# Shaping a nanobody against ApaG

The target is the protein ApaG from Oceanospirillales, possibly a single domain of it. The site consists mostly of strands and nearby loops, where acidic side chains mix with hydrophobic ones.

Target sequence: MTDTCPHPVKIDVVTEYLPHESEPNESEFVFRYTITITNESNQTIKLLSRHWIITDGENQVEHIQGDGVVGQQPSIAPGTSYTYSSGCILPTPVGSMYGSYQMQAKDGQLFNAPITPFTLAVPNIVH

Starting nanobody: EVQLVESGGGLVQAGGSLRLSCVASGITSGFQYAAWYRQPPGNERDWVATIRIKSTEYADSVKGRFTVSRDNAKNTLYLQMNSLEPEDTATYYCWDFLDQIWGQGTLVTVSS

Predicted complex (target, then binder):
């Protein structure tokens, strides 16, 4: 299925456990995630909203939905990228996230850019 | 656009109380990891209190006098400030970890 994506967007994720922000004795594990969104289309796109699905190590699921990211609704020019960092706090030392961004192309068309699942894990716990 | 808006500041006599509120304007997930900071006039921003999923933590200078809390249904973070002292005079800011954003601040002035 090549050539059927009218709005190609590449999403890259890097995660980091933040031990100094965490309280493991209280089951509070803090992670940073850094997202790079690359607009591979020939139109400017605008990020309108995000939807995260977060699953912890006890299979409890949380949905987070809201306008923009980090207080912004960035417009991303063709062939350029937008990078931001945000965070997540889990009650378990491992979990996962996936979701989507709702985007708007310059022609006004709305579309979703999917975010494939990624793992949040305290180092040396996940075997 | 998502913003954090603090309110509840003002002029209060020493020994008095104030409750600060921080409300997200727009749709957010709540304050699962959030904090209050304050900036005294002419000084750097100092940490005051942190709230996480199950725990809270306070700067030594405010322990026993200040309480941080949240109401997830109202998407609001609170700071209850009791037994206020002149050194508590500052602009108070909320911070939300999930969105990595600061509020604009609310001024608290404690007169002797």
């Amino acid at each position: 299925m090549t050539d059927t994506c009218p709005h190609p967007v590449k999403i890259d994720v890097v995660t980091e456990y933040l031990p100094h922000e965490s309280e493991p004795n209280e089951s509070e594990f803090v992670f940073r995630y850094t997202i790079t969104i690359t607009n591979e289309s020939n139109q400017t796109i605008k990020l309108l909203s995000r939807h995260w699905i977060i699953t912890d190590g006890e299979n409890q699921v949380e949905h987070i939905q809201g306008d923009g990211v980090v207080g912004q609704q960035p417009s991303i020019a063709p062939g350029t990228s937008y990078t931001y960092s945000s965070g997540c706090i889990l009650p378990t030392p491992v979990g996962s996230m996936y979701g989507s961004y709702q985007m708007q192309a310059k022609d006004g068309q709305l579309f979703n850019a999917p975010i494939t699942p990624f793992t949040l894990a305290v180092p040396n716990i996940v075997h | 656009e998502v913003q954090l808006v603090e309110s509840g500041g003002g002029l209060v006599q020493a020994g008095g109380s104030l409750r600060l509120s921080c409300v997200a304007s727009g749709i957010t997930s709540g304050f699962q990891y959030a904090a209050w900071y304050r900036q005294p006039p002419g000084n750097e921003r100092d940490w005051v209190a942190t709230i996480r999923i199950k725990s809270t933590e306070y700067a030594d200078s405010v322990k026993g006098r200040f309480t941080v809390s949240r109401d997830n249904a109202k998407n609001t973070l609170y700071l209850q400030m009791n037994s206020l002292e002149p050194e508590d005079t500052a602009t108070y800011y909320c911070w939300d970890f999930l969105d990595q954003i600061w509020g604009q601040g609310t001024l608290v002035t404690v007169s002797s």

All structures and binding outcomes here are predictions, with no measurements behind them. Residues are numbered sequentially along each chain, without an antibody scheme. Each round alters the parent sequence, meaning the best nanobody so far.

## 1. L98→Y

In CDR3, the backbone of L98 hydrogen-bonds to target S86. What does tyrosine do here?

It is predicted to weaken binding, and no reliable pose emerges. The ring may be too bulky for this spot.

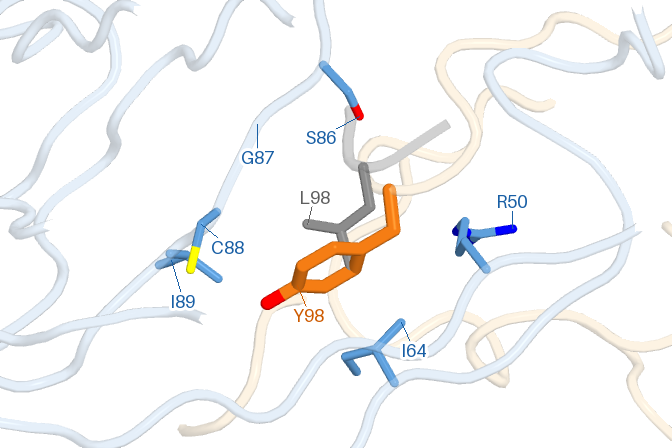
L98→Y near target S86, G87 and C88, with the old side chain gray, the new one orange and target residues blue. Dashes in these pictures mark polar contacts in a single prediction; the text counts only contacts that most of the models share.

## 2. I101→P

CDR3's I101 rests against target V70. How does proline fare in its place?

Predicted binding weakens sharply, and the complex cannot be placed with confidence. Proline may distort the loop's backbone.

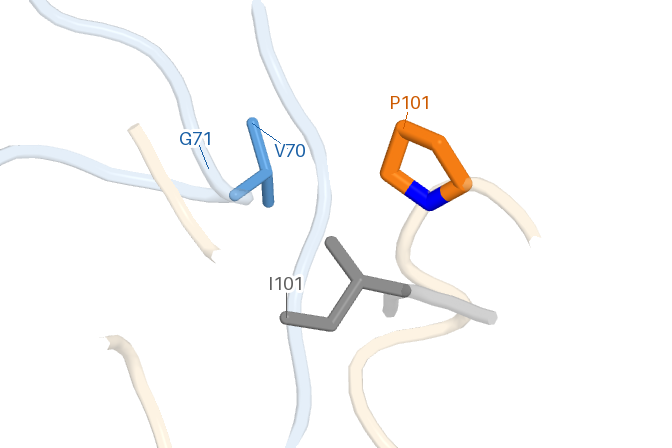
I101→P laid onto the parent's pose, beside target V70 and G71.

## 3. Q32→L

Q32 in CDR1 hydrogen-bonds to target E62. What follows if it becomes leucine?

The substitution is predicted to weaken binding greatly, leaving the pose uncertain. Leucine's side chain cannot hydrogen-bond, which may be part of the cost.

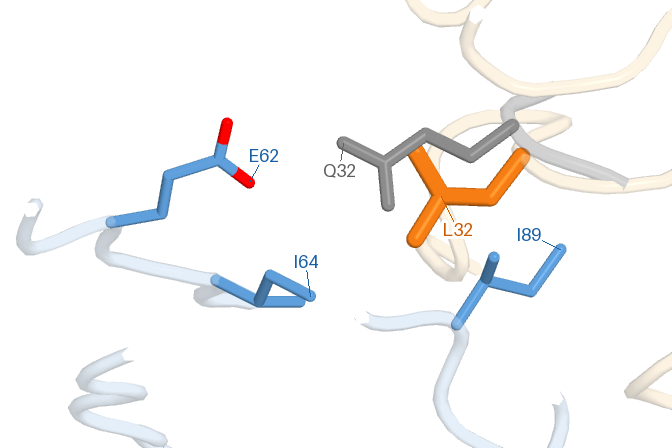
Q32→L with target E62, I64 and I89.

## 4. Y33→K/L98→T

CDR1's Y33 hydrogen-bonds to target E21 and lies against E21 and V30, while L98's backbone bonds to target S86. What happens when both change?

Much weaker binding is predicted, with no dependable pose. Losing the ring could matter, but this round cannot separate the substitutions.

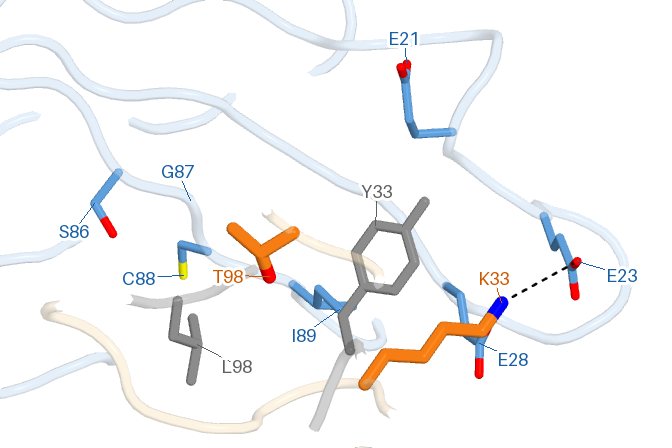
Y33→K/L98→T with target E21, E23, S86 and G87.

## 5. Y33→N

What if Y33, the partner of target E21 and V30, alone becomes asparagine?

This is predicted to weaken binding severely, and no clear pose results. Asparagine is probably too short to reproduce tyrosine's packing and hydrogen bond.

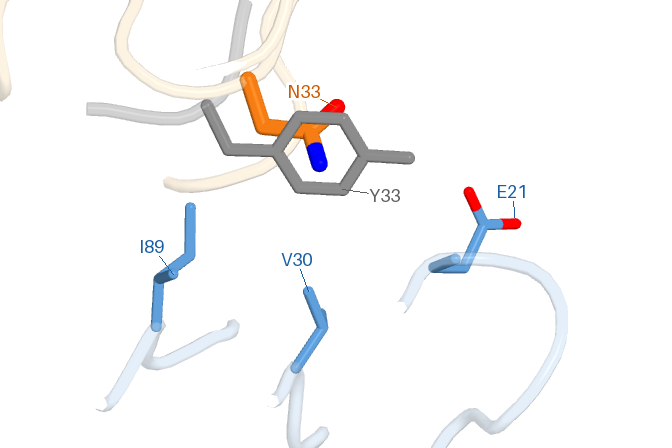
Y33→N with target E21, V30 and I89.

## 6. L98→S/I101→L

L98 bonds through its backbone to target S86, and I101 leans on target V70. How do serine and leucine compare?

The pair is predicted to strengthen binding and enters the parent sequence. S98 keeps the backbone bond and adds a hydrogen bond to the backbone of target G87. L101 only grazes target V70 and G71, while binder I53 gains packing with target L90 and P91. A small polar residue may suit this strand, though neither substitution can be credited alone.

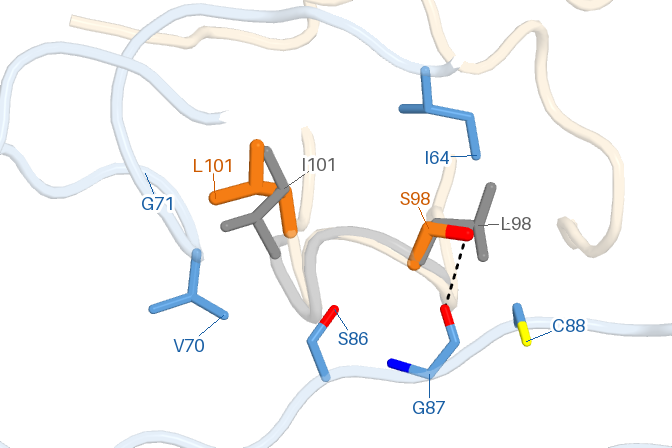
L98→S/I101→L with target V70, G71, S86 and G87.

## 7. S29→F

CDR1's S29 just brushes target E62 and I64. What comes of phenylalanine here?

Predicted binding strengthens greatly, and F29 is carried forward. The ring lies against target E62, and binder I27 and D99 gain packing with target I64 and V70, respectively, although S98 loses its bond to target G87. The larger side chain probably covers surface that serine leaves exposed.

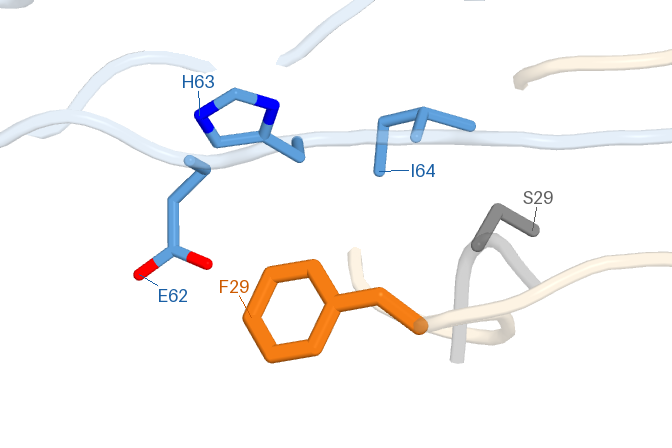
S29→F with target E62, H63 and I64.

## 8. G26→R/I53→F

CDR1's G26 pairs backbones with target D67. CDR2's I53 bonds through its backbone to target E28 and nestles against E28, I89, L90 and P91. What does enlarging both do?

It is predicted to weaken binding substantially. Yet both positions keep their contacts, and R26 adds a salt bridge to target D67. Binder Y33 and R52 lose packing with target I89 and E23, respectively, but the contacts do not clearly explain so large a drop.

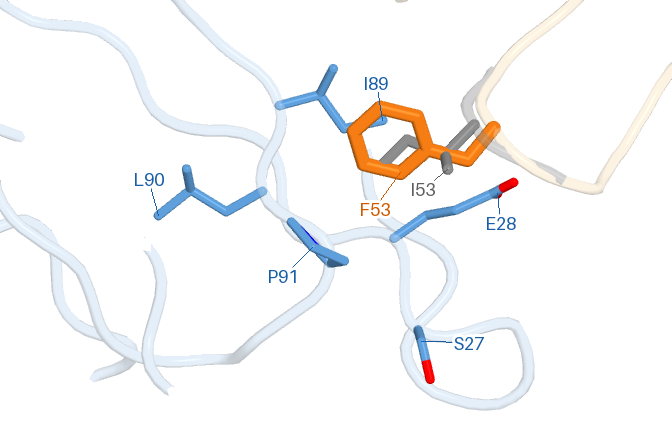
I53→F with target E28, I89, L90 and P91.

## 9. S98→D/L101→M

S98's backbone bonds to target S86, and L101 scarcely reaches target G71. How do aspartate and methionine fare?

The prediction is far weaker binding. D98 gains a salt bridge to target R50 and a backbone bond with G87, while M101 stays peripheral. However, binder I27 loses packing with target I64 and G66, as does binder Y33 with target E21. The local gains may come at CDR1's expense.

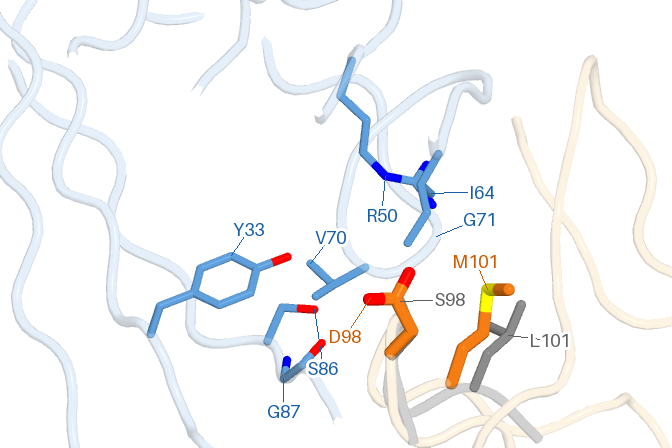
S98→D/L101→M with target R50, V70, G71, S86 and G87.

## 10. K54→R

CDR2's K54 hydrogen-bonds to target E28 through its backbone. What is the effect of arginine?

Predicted binding is essentially unchanged, so the parent sequence keeps lysine. R54 retains the bond and adds packing and a hydrogen bond with target E26. The backbone contact, common to both residues, may be what counts.

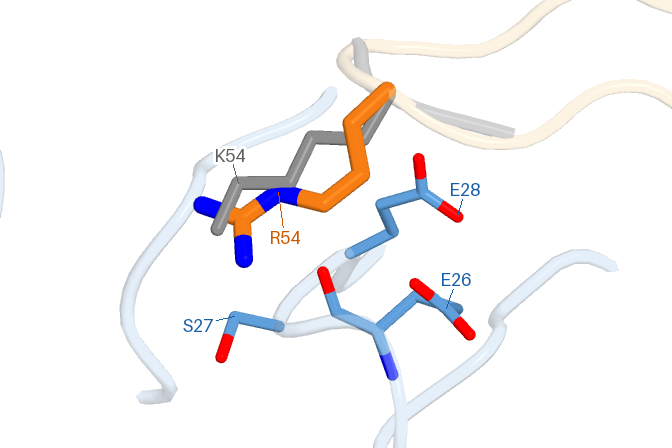
K54→R with target E26, S27 and E28.

## 11. D99→P

CDR3's D99 forms a salt bridge with target R50 and sits against V70. What happens with proline?

Binding is predicted to weaken drastically, and the pose becomes unreliable. Proline removes the charge and restricts the backbone; either could be responsible.

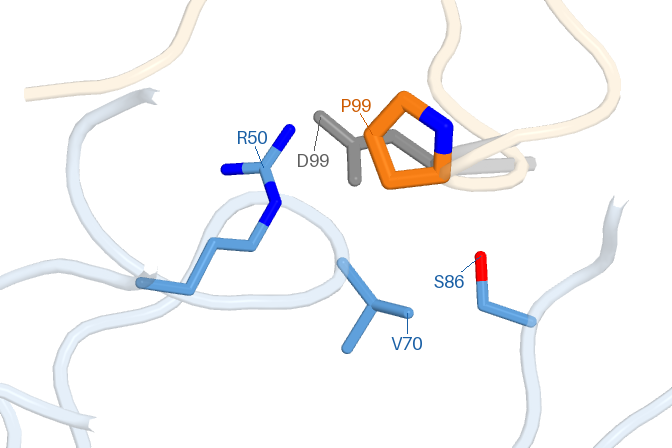
D99→P with target R50, V70 and S86.

## 12. F29→E/S55→T

F29 lies against target E62, while CDR2's S55 bonds to target E28 through backbone and side chain. Where does this pair lead?

It is predicted to weaken binding. T55 keeps those bonds and adds packing. E29 contacts target I64 but brings a negative charge near E62, and binder I27 and D99 lose packing. Repulsion is a plausible cause, though it is not isolated here.

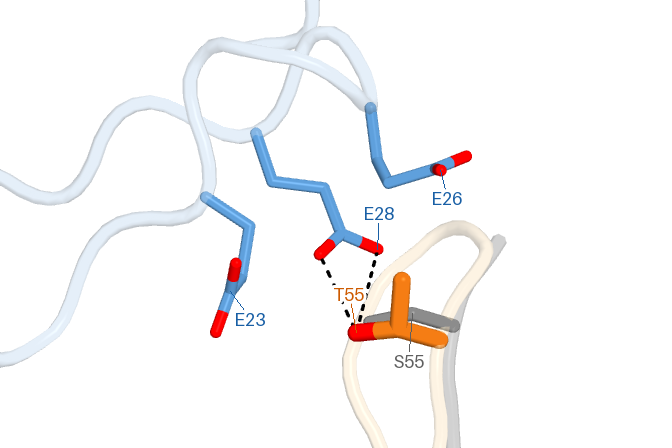
S55→T with target E23, E26 and E28.

## 13. F97→E

CDR3's F97 sits among target L18, V30, G87 and C88. How does glutamate do there?

Far weaker binding is expected, with no trustworthy pose. Burying a charge on this largely nonpolar patch is probably costly, as is losing the ring.

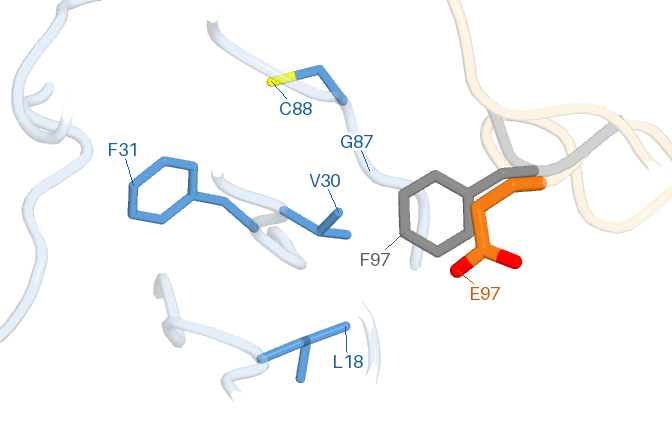
F97→E laid onto the parent's pose, with target L18, V30, G87 and C88.

## 14. Q100→N

CDR3's Q100 now only skims target S85. What does shortening it to asparagine do?

This is predicted to strengthen binding, and N100 joins the parent sequence. It makes no lasting target contact itself, but S98 gains a backbone bond with target G87, and D99 gains hydrogen bonds to target S86 and the V70 backbone. The benefit is probably indirect, through a better-seated loop.

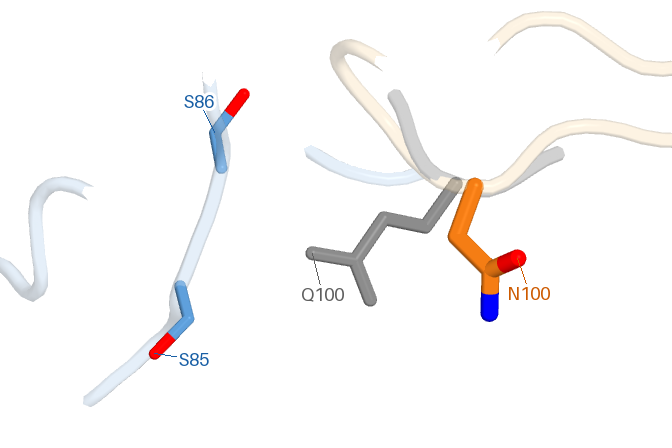
Q100→N with target S85 and S86.

## 15. F97→V

F97 still contacts target L18, V30, G87 and C88. What if valine takes over?

Predicted binding weakens greatly, and the pose is unresolved. Taken with the glutamate result, this suggests the patch needs a large side chain, with hydrophobicity alone insufficient.

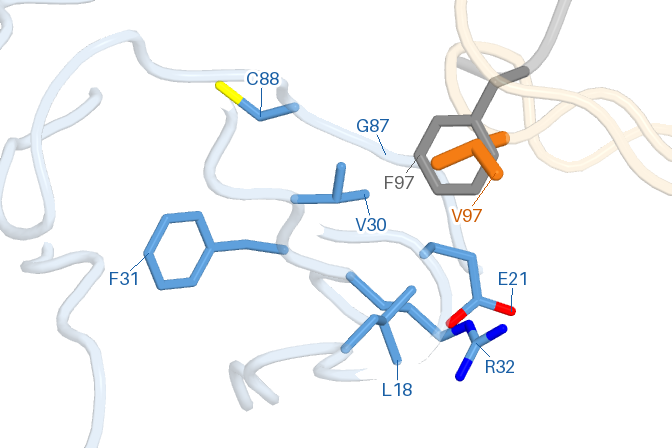
F97→V with target L18, V30, G87 and C88.

## 16. F29→K/S98→N

F29 now rests on target E62 and I64, and S98's backbone bonds to target S86 and G87. What do lysine and asparagine bring?

Together they are predicted to weaken binding sharply. Those contacts persist, and salt bridges form from K29 to target E62 and from binder R52 to target E23 and E28. Packing is lost from binder I27, R52 and I53 to target I64, I89 and L90, respectively. These losses may outweigh the charge pairs, but neither substitution can be singled out.

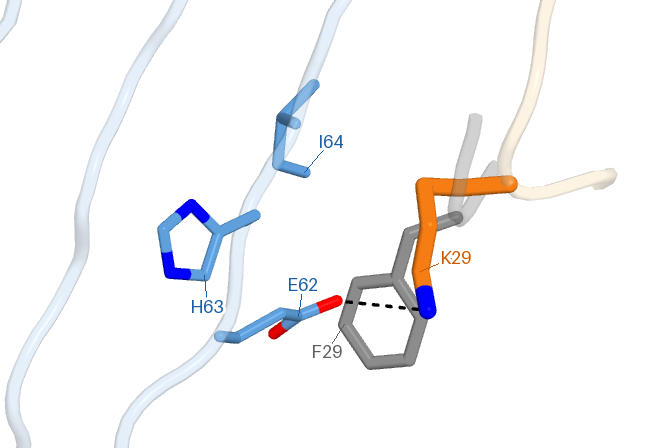
F29→K with target E62, H63 and I64.

## 17. G26→S/I27→T

G26 pairs backbones with target D67, and I27 lies along target I64 and G66. How do two hydroxyl-bearing residues compare?

The modelled binding is much weaker. Both make only glancing contact, and binder T28 loses its hydrogen bonds to the backbone of target Q65. The pair seems to loosen CDR1 from this strand.

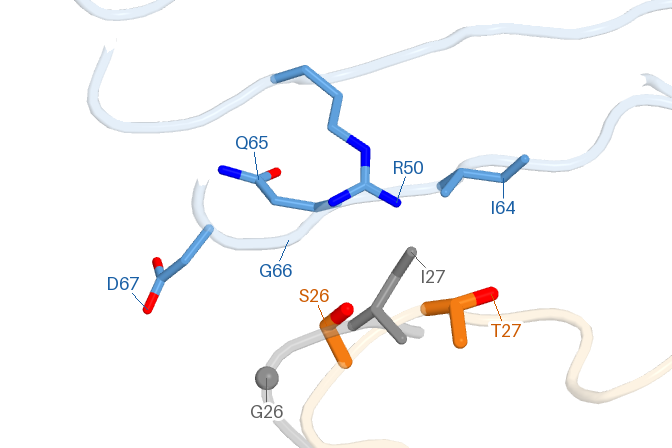
G26→S/I27→T with target I64, Q65, G66 and D67.

## 18. Q32→P

In this parent sequence, Q32 makes only faint contact with target I89. What does proline change?

It is predicted to weaken binding. P32 settles against target I89, but binder Y33 and I53 lose packing with target E21 and E28, respectively. Since leucine also fares poorly, glutamine may help position the surrounding residues.

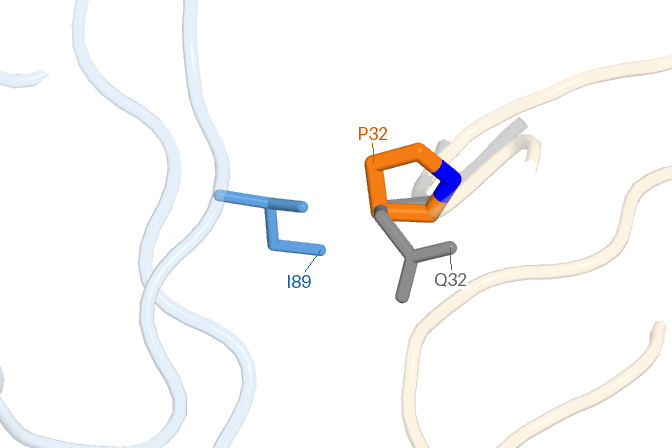
Q32→P with target I89.

## What the predictions favor

The best design carries S29→F/L98→S/Q100→N/I101→L. It is predicted to bind far more strongly than the start, with a confidently modelled interface.

Final sequence: EVQLVESGGGLVQAGGSLRLSCVASGITFGFQYAAWYRQPPGNERDWVATIRIKSTEYADSVKGRFTVSRDNAKNTLYLQMNSLEPEDTATYYCWDFSDNLWGQGTLVTVSS

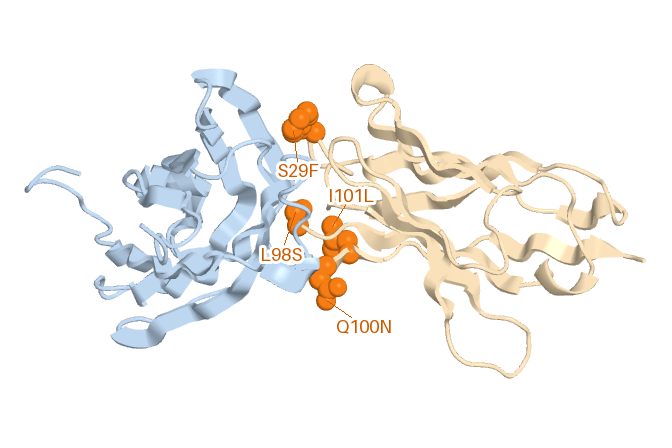
The final complex, with the target pale blue, the binder pale orange and side chains that differ from the start as orange spheres.

In CDR1, the predictions favor G26, I27 and T28 running along the target strand from H63 to D67, with an aromatic F29 over target E62 and I64. They also favor keeping Q32, and a tyrosine at binder position 33 to reach target E21 and V30.

In CDR2, the backbone of residues 53 to 55 holds target E28, while hydrophobic I53 covers target I89, L90 and P91. Binder position 54 accepts lysine or arginine.

In CDR3, the favored arrangement has F97's large ring on target L18 and V30, a small S98 beside target S86 and G87, and acidic D99 paired with target R50, apparently helped by N100.

The predictions argue against proline at binder positions 32, 99 and 101, against shrinking binder Y33 or F97, and against gaining salt bridges at the cost of existing packing.